Editing a nanobody against FliW

One phenylalanine marks this site on the flagellar assembly factor FliW from Candidatus Brocadiaceae: it ends a hydrophobic leucine-proline-phenylalanine stretch, in a loop that also carries two neighbouring glutamates. Every structure and binding effect described here is computed, not measured.

Target: MLKMKEKLNENDSIVNLSTEKFGNLHIKKKNIIAFDNGVLGFEDLRQFVIVNIEECLPFEWLVSVEDPLIAFPILNPMPFFTDYNPMKSLFDLAPLASNDKEDLEIFCMVTLGNSPTDVTINLKGPIFVNMKNKKGKQCVLTEDYYSLHHPLLRA

Starting nanobody: QVQLVESGGGSVQAGGSLRLSCAASGNTSIVKVMGWFRQGPGKEREGVASIGTSDGTTYYTDSVKGRFTISQDNAKNTIYLQMNSLKPEDTAMYFCAGSRSIFAFLPLPKDWRYWGRGTQVTVSS

This is the structural model for those sequences.
Amino acid sequence: MLKMKEKLNENDSIVNLSTEKFGNLHIKKKNIIAFDNGVLGFEDLRQFVIVNIEECLPFEWLVSVEDPLIAFPILNPMPFFTDYNPMKSLFDLAPLASNDKEDLEIFCMVTLGNSPTDVTINLKGPIFVNMKNKKGKQCVLTEDYYSLHHPLLRA
Amino acid sequence: QVQLVESGGGSVQAGGSLRLSCAASGNTSIVKVMGWFRQGPGKEREGVASIGTSDGTTYYTDSVKGRFTISQDNAKNTIYLQMNSLKPEDTAMYFCAGSRSIFAFLPLPKDWRYWGRGTQVTVSS
Repeated sequence: MLKMKEKLNENDSIVNLSTEKFGNLHIKKKNIIAFDNGVLGFEDLRQFVIVNIEECLPFEWLVSVEDPLIAFPILNPMPFFTDYNPMKSLFDLAPLASNDKEDLEIFCMVTLGNSPTDVTINLKGPIFVNMKNKKGKQCVLTEDYYSLHHPLLRA
Repeated sequence: QVQLVESGGGSVQAGGSLRLSCAASGNTSIVKVMGWFRQGPGKEREGVASIGTSDGTTYYTDSVKGRFTISQDNAKNTIYLQMNSLKPEDTAMYFCAGSRSIFAFLPLPKDWRYWGRGTQVTVSS
């Protein structure tokens, strides 16, 4: 009798999330991003997924797997702010375990309003995500000129 | 389900004017922002101007402020780009674009869903 040992690929497993904003999400475990220290104000939430809907583009949503009622709108700041250089202070990125800075995506949390002119972005608290190993970290920049509520669009 | 068709491109001397038109057809009610992008020779596509289809709010890239005016005729599902005081650096293929998001931004061409085929604008010195 031949006995074969089958390796379970846990990363192909589906997690079902019941959310208010996005309904029921069916996400692969391989897409879950680990935030070992959470995010500011939610340090106990350590597993997130990034999702979007076309009606809210370019904003994406960092949705907690542990508490799917918690979701943060996020945006890549780099196309809007040519002088923004959060990678300059890389001393806090060791938990991301990256050999290549090009594997990192940068996001900032945003505060949406009723129109594009109301949008503000937290340039002081960038979120780095390593898309290969699915690790994320929110950092706090020390430069005084970065704002928590920077207008996204110039008036 | 949304089709965008540009017209009005052509050749003009520096200092001249052109007016571009973009007619939208199909399921146009889902288009929340329309706008114009351009791509010059050897350059990346860049945003020029946008207009919210419901509220009429306009945005312009800095290089065209005061020279270009975007407008719309909602009864015709058409937007326009009035281009005045044209310069040789305005030479480009001009594309009409549309988005389902009210947050469609000029720095982010990749997030705009609908695109026309483009119309050429050539400004000679």

Numbering runs sequentially along each chain and follows no antibody scheme. All edits are in the binder, which starts out meeting the target mostly through its CDR3 loop, including positions 100 to 113.

1. Hypothetically, would F105->W, L108->G and R113->H make the binder worse or better? Far worse, by prediction, with no reliable placement on the target. In the starting design, F105 lies among the target's P58, F59, F80, P116, L152 and L153, L108 rests on P58, P79 and F80, and R113 forms a salt bridge with E54. Tryptophan may crowd the first spot, while glycine removes a side chain and histidine most of a charge.

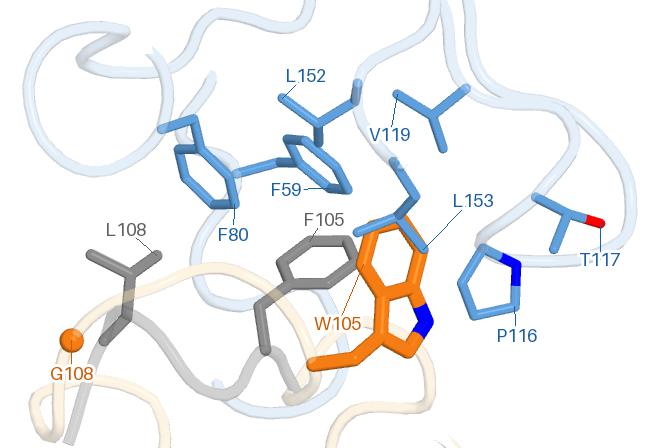
F105->W and L108->G overlaid on the earlier pose near the target's F59, F80 and P116, with old side chains gray, new ones orange and target residues blue. These views use one predicted model apiece and draw its polar contacts as dashes; the text goes by what most predictions agree on, which may be fewer bonds.

2. Do S101->G, F105->Y and R113->S favour predicted binding or disfavour it? They strongly disfavour it, and the complex has no dependable pose. The binder's S101 hydrogen-bonds to the backbone of the target's E55 and L57, and glycine lacks its hydroxyl. Tyrosine brings a polar tip to hydrophobic surroundings, and serine cannot replace the salt bridge at 113. Any of these could contribute.

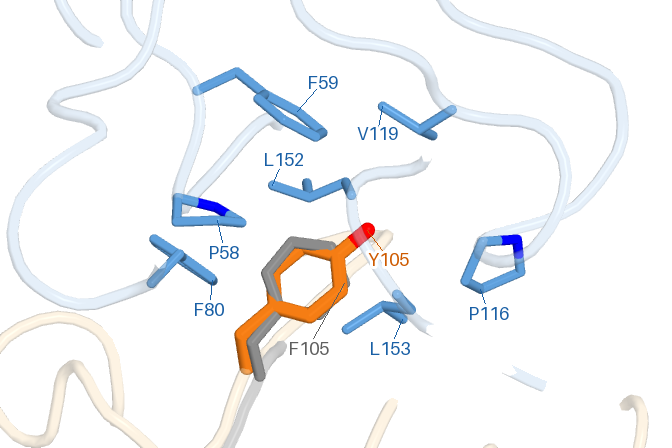
F105->Y beside the target's P58, F59, F80 and L153.

3. Is the mutant with I102->T and F105->K expected to bind worse? Yes, far worse, and its position on the target is uncertain. The binder's I102 only grazes the target's E55 and P116, whereas F105 has extensive nonpolar contacts. Burying a lysine's charge there seems the likelier problem, though the edits are not tested apart.

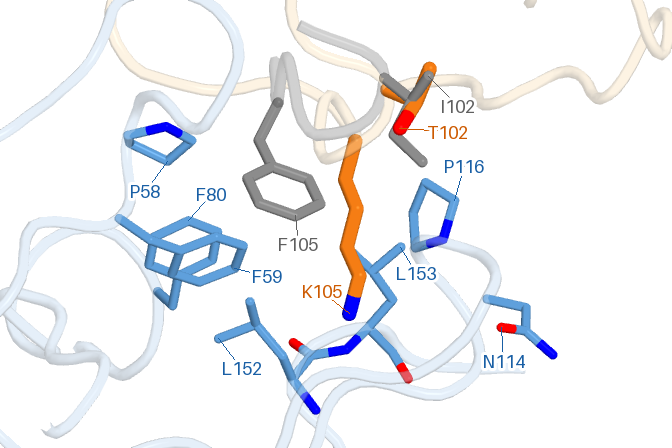
F105->K and I102->T overlaid on the earlier pose, with the target's F59, F80, N114 and P116.

4. With Y59->M, S101->K and F103->I, does the modelled binder become less sticky? Yes, much less, and it finds no convincing pose. Y59, in CDR2, leans on the target's L153, and the binder's F103 lies against F59, P116 and V119. Isoleucine gives up that flat ring, and a long lysine probably cannot copy serine's close approach to the target backbone.

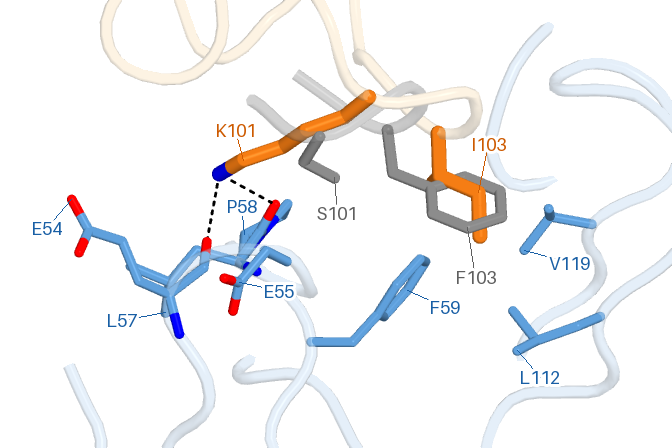
F103->I and S101->K near the target's E55, L57, F59 and V119.

5. Would a mutant carrying Y59->R, I102->P and F103->L outcompete the running best? No, it is predicted to lose heavily, with no trustworthy pose. Arginine puts a charge by the target's L153, proline restricts the CDR3 backbone, and leucine removes the ring that meets the target's F59. Their separate effects are unknown.

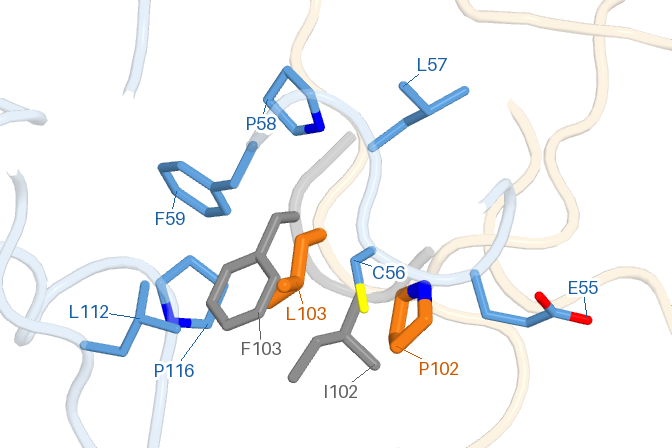
F103->L and I102->P near the target's L57, F59, L112 and P116.

6. Hypothetically, would F103->Y and F105->L make binding worse or better? Better, in the prediction, and this mutant becomes the running best. Y103 keeps the target's F59 and V119, trades P116 for L112 and S115, and adds a hydrogen bond to the backbone of G113. The smaller L105 retains the target's P58, F80 and L153 but releases F59, P116 and L152. The gain may come from the new hydrogen bond, an easier fit for leucine, or both.

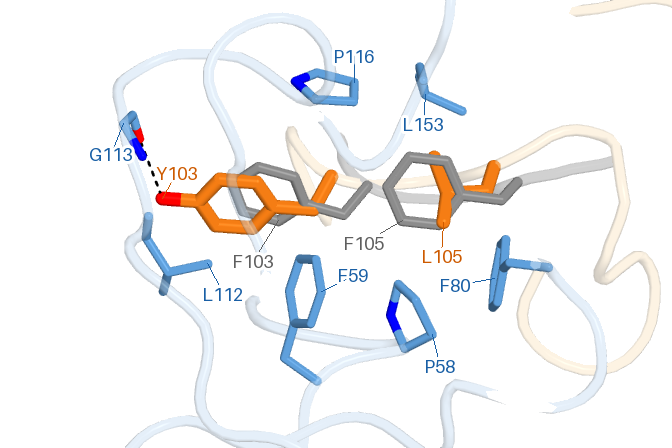
F103->Y and F105->L among the target's P58, F59, F80, G113 and L153.

7. Do I102->R, Y103->F and D111->N favour computed binding or disfavour it? They disfavour it. R102 gains hydrogen bonds to the backbone of the target's G113 and N114, and N111 adds L57 to its contact with P58. F103 still sits against the target's F59, L112 and V119, but loses tyrosine's bond to G113. The binder's L105 also leaves its patch, while its L106 settles on the target's F80, L152 and L153. The missing hydroxyl or this rearrangement may outweigh the new bonds.

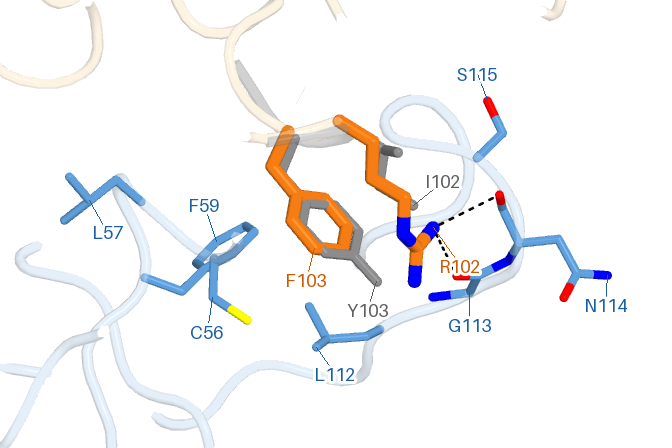
Y103->F and I102->R beside the target's F59, L112, G113 and N114.

8. Is the mutant with R100->K, S101->A and Y103->M predicted to bind worse? Yes, far worse, without a credible pose. In the running best, R100 forms salt bridges with the target's E54 and E55. Lysine keeps the charge but loses arginine's broad, forked end, while alanine and methionine remove hydroxyls from two residues that bond to the target backbone. Together these losses may leave the loop poorly anchored.

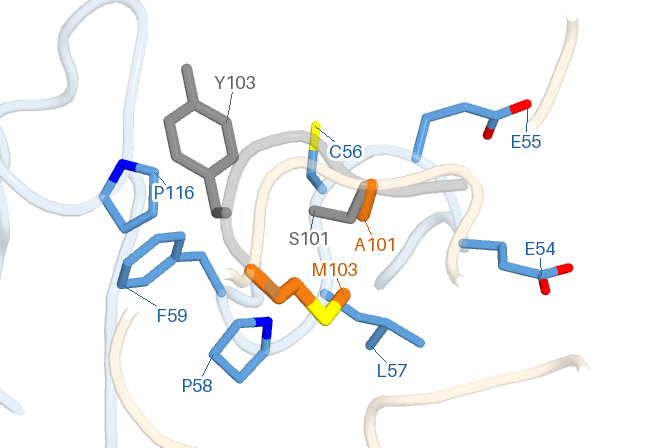
Y103->M and S101->A overlaid on the earlier pose, with the target's E55, L57, F59 and P116.

9. With Y59->W and R100->Y, is the binder expected to become less sticky? Yes, much less. Y100 still touches the target's E54 and E55, but both salt bridges are gone. W59 loses the contact with the target's L153 and finds no lasting replacement. Touching the glutamates without pairing their charges seems a poor trade, although the CDR2 edit may share the blame.

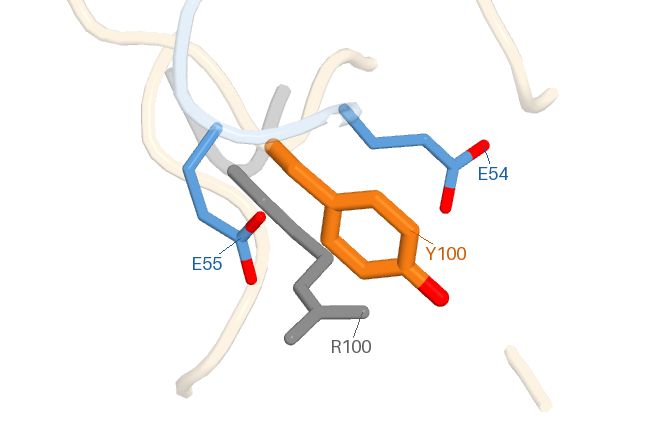
R100->Y beside the target's E54 and E55.

10. Would the mutant with S101->K, I102->H and L108->N outcompete the running best? No, it is predicted to fall far behind, and its pose is unresolved. Lysine again displaces the backbone-binding serine, histidine replaces a marginal contact, and asparagine puts a polar group where leucine meets the target's P58 and F80. Nearby glutamates are apparently no guarantee that an added lysine helps.

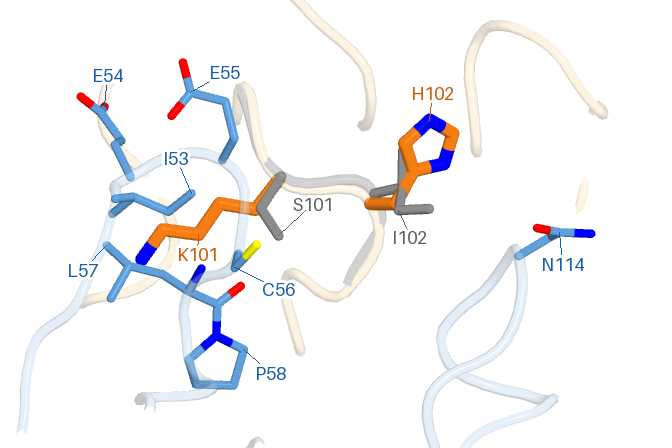
S101->K and I102->H overlaid on the earlier pose, with the target's E54, E55, L57 and N114.

11. Hypothetically, would T57->L, L105->D and D111->Y make the binder worse or better? Far worse, as modelled. L57 in CDR2 just brushes the target's T117, where threonine has no stable contact, and Y111 reaches the target's L57 as well as P58. D105, however, keeps only F80 of leucine's three partners. As with lysine earlier, a charge probably suits this hydrophobic patch badly.

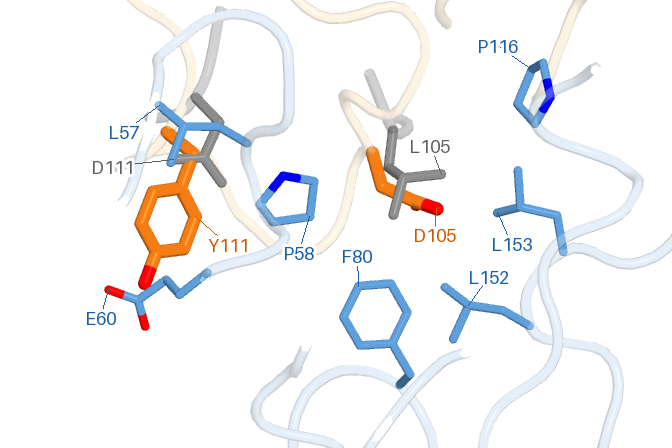
L105->D and D111->Y near the target's L57, P58, F80 and L153.

12. Do Y59->M, P107->L and L108->M favour predicted binding or disfavour it? They disfavour it. The methionines preserve the old contacts, M59 with the target's L153 and M108 with P58 and F80, while L107 loses proline's faint touch on F80. Elsewhere, the binder's Y103 loses its hydrogen bond to the target's G113, and L105 slips off P58. The cost may therefore be indirect, through a shift in the loop.

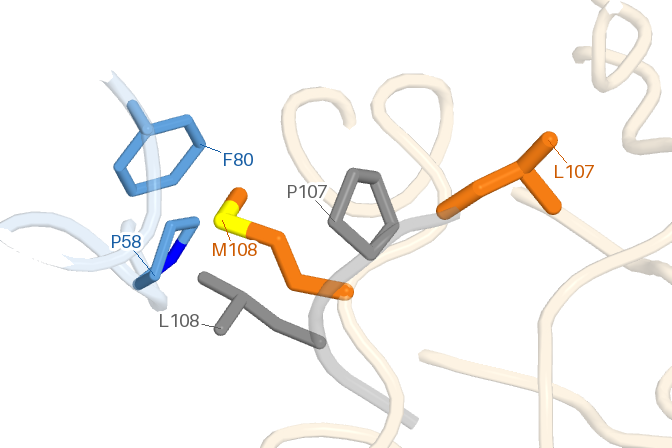
L108->M and P107->L beside the target's P58 and F80.

13. Is the mutant with I102->R, P107->S and D111->N expected to bind worse? No, better, and it takes over as the running best. R102 rests on the target's N114, S107 skims F80 as proline does, and N111 moves from P58 to L57, while the binder's L108 lets go of F80. These contacts do not readily explain the gain. Mutant 7 shares two of the edits and fares worse, which suggests that keeping Y103, introducing S107, or both make the difference.

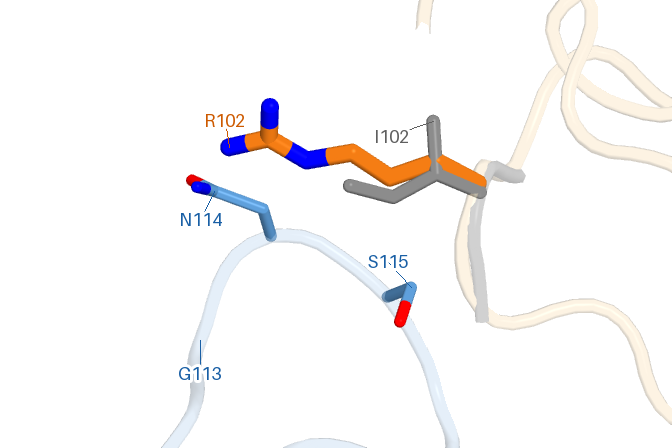
I102->R beside the target's G113, N114 and S115.

14. With D55->H, S101->W and N111->F, does the computed binder become less sticky? Yes, much less, and it cannot be placed reliably. D55 in CDR2 is only at the fringe of the target's N114 and S115, and N111 lies on the target's L57. Tryptophan is probably too bulky to stand in for S101 against the backbone, though the other two rings may also matter.

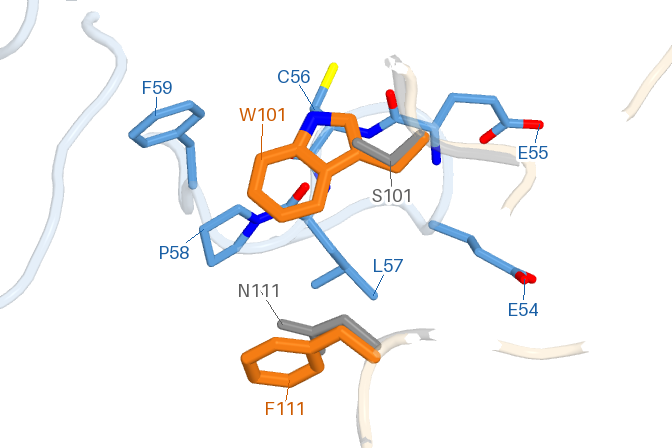
S101->W and N111->F overlaid on the earlier pose, with the target's E55, L57 and P58.

15. Would the mutant with D55->N, Y103->L and S107->A outcompete the running best? No, it is predicted to lose by a wide margin, with no settled pose. The binder's D55 and S107 make only glancing contacts. Y103, by contrast, lies against the target's C56, F59, L112, G113, S115, P116 and V119 and hydrogen-bonds to G113, so losing its ring and hydroxyl is the likeliest cause.

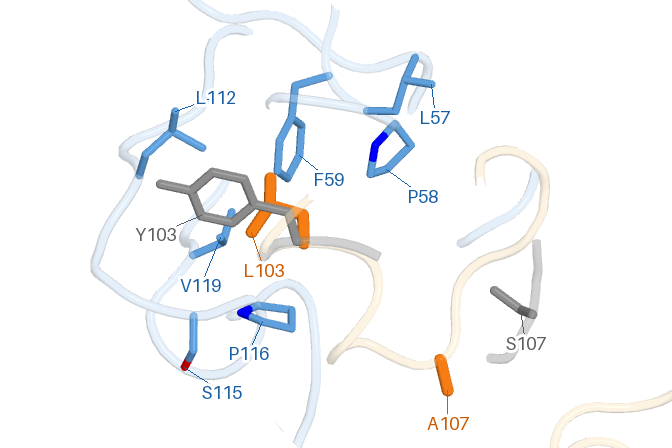
Y103->L and S107->A overlaid on the earlier pose, with the target's F59, L112, P116 and V119.

The best design overall is mutant 13, which carries I102->R, F103->Y, F105->L, P107->S and D111->N. It is predicted to bind far better than the starting nanobody, with moderate confidence in the modelled interface.

Final nanobody: QVQLVESGGGSVQAGGSLRLSCAASGNTSIVKVMGWFRQGPGKEREGVASIGTSDGTTYYTDSVKGRFTISQDNAKNTIYLQMNSLKPEDTAMYFCAGSRSRYALLSLPKNWRYWGRGTQVTVSS

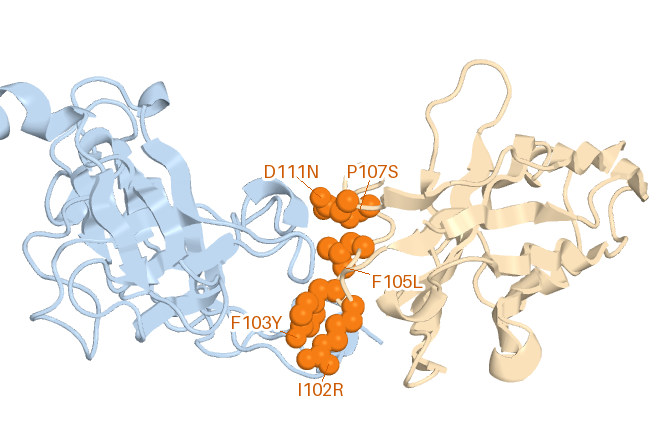
The whole final complex, with the target pale blue, the binder pale orange and the side chains that differ from the start as orange spheres.

The predictions favour a CDR3 that matches each part of this site. At binder position 103 they favour tyrosine, with a ring for the target's F59, L112 and V119 and a hydrogen bond to the G113 backbone. At 105 they favour a moderately sized hydrophobic residue such as leucine, facing the target's P58, F80 and L153. A small serine at 101 bonds to the backbone of the target's E55 and L57, while arginines at 100 and 113 pair with its acidic E54 and E55 edge. The binder's L108 and Y59 add nonpolar support, and positions 102, 107 and 111 can accept polar residues.

The predictions argue against charge at 105, a non-aromatic residue at 103, replacing S101, and giving up the arginine salt bridges. Every mutant combines several edits, so these preferences are inferred from patterns and are not established for any single position.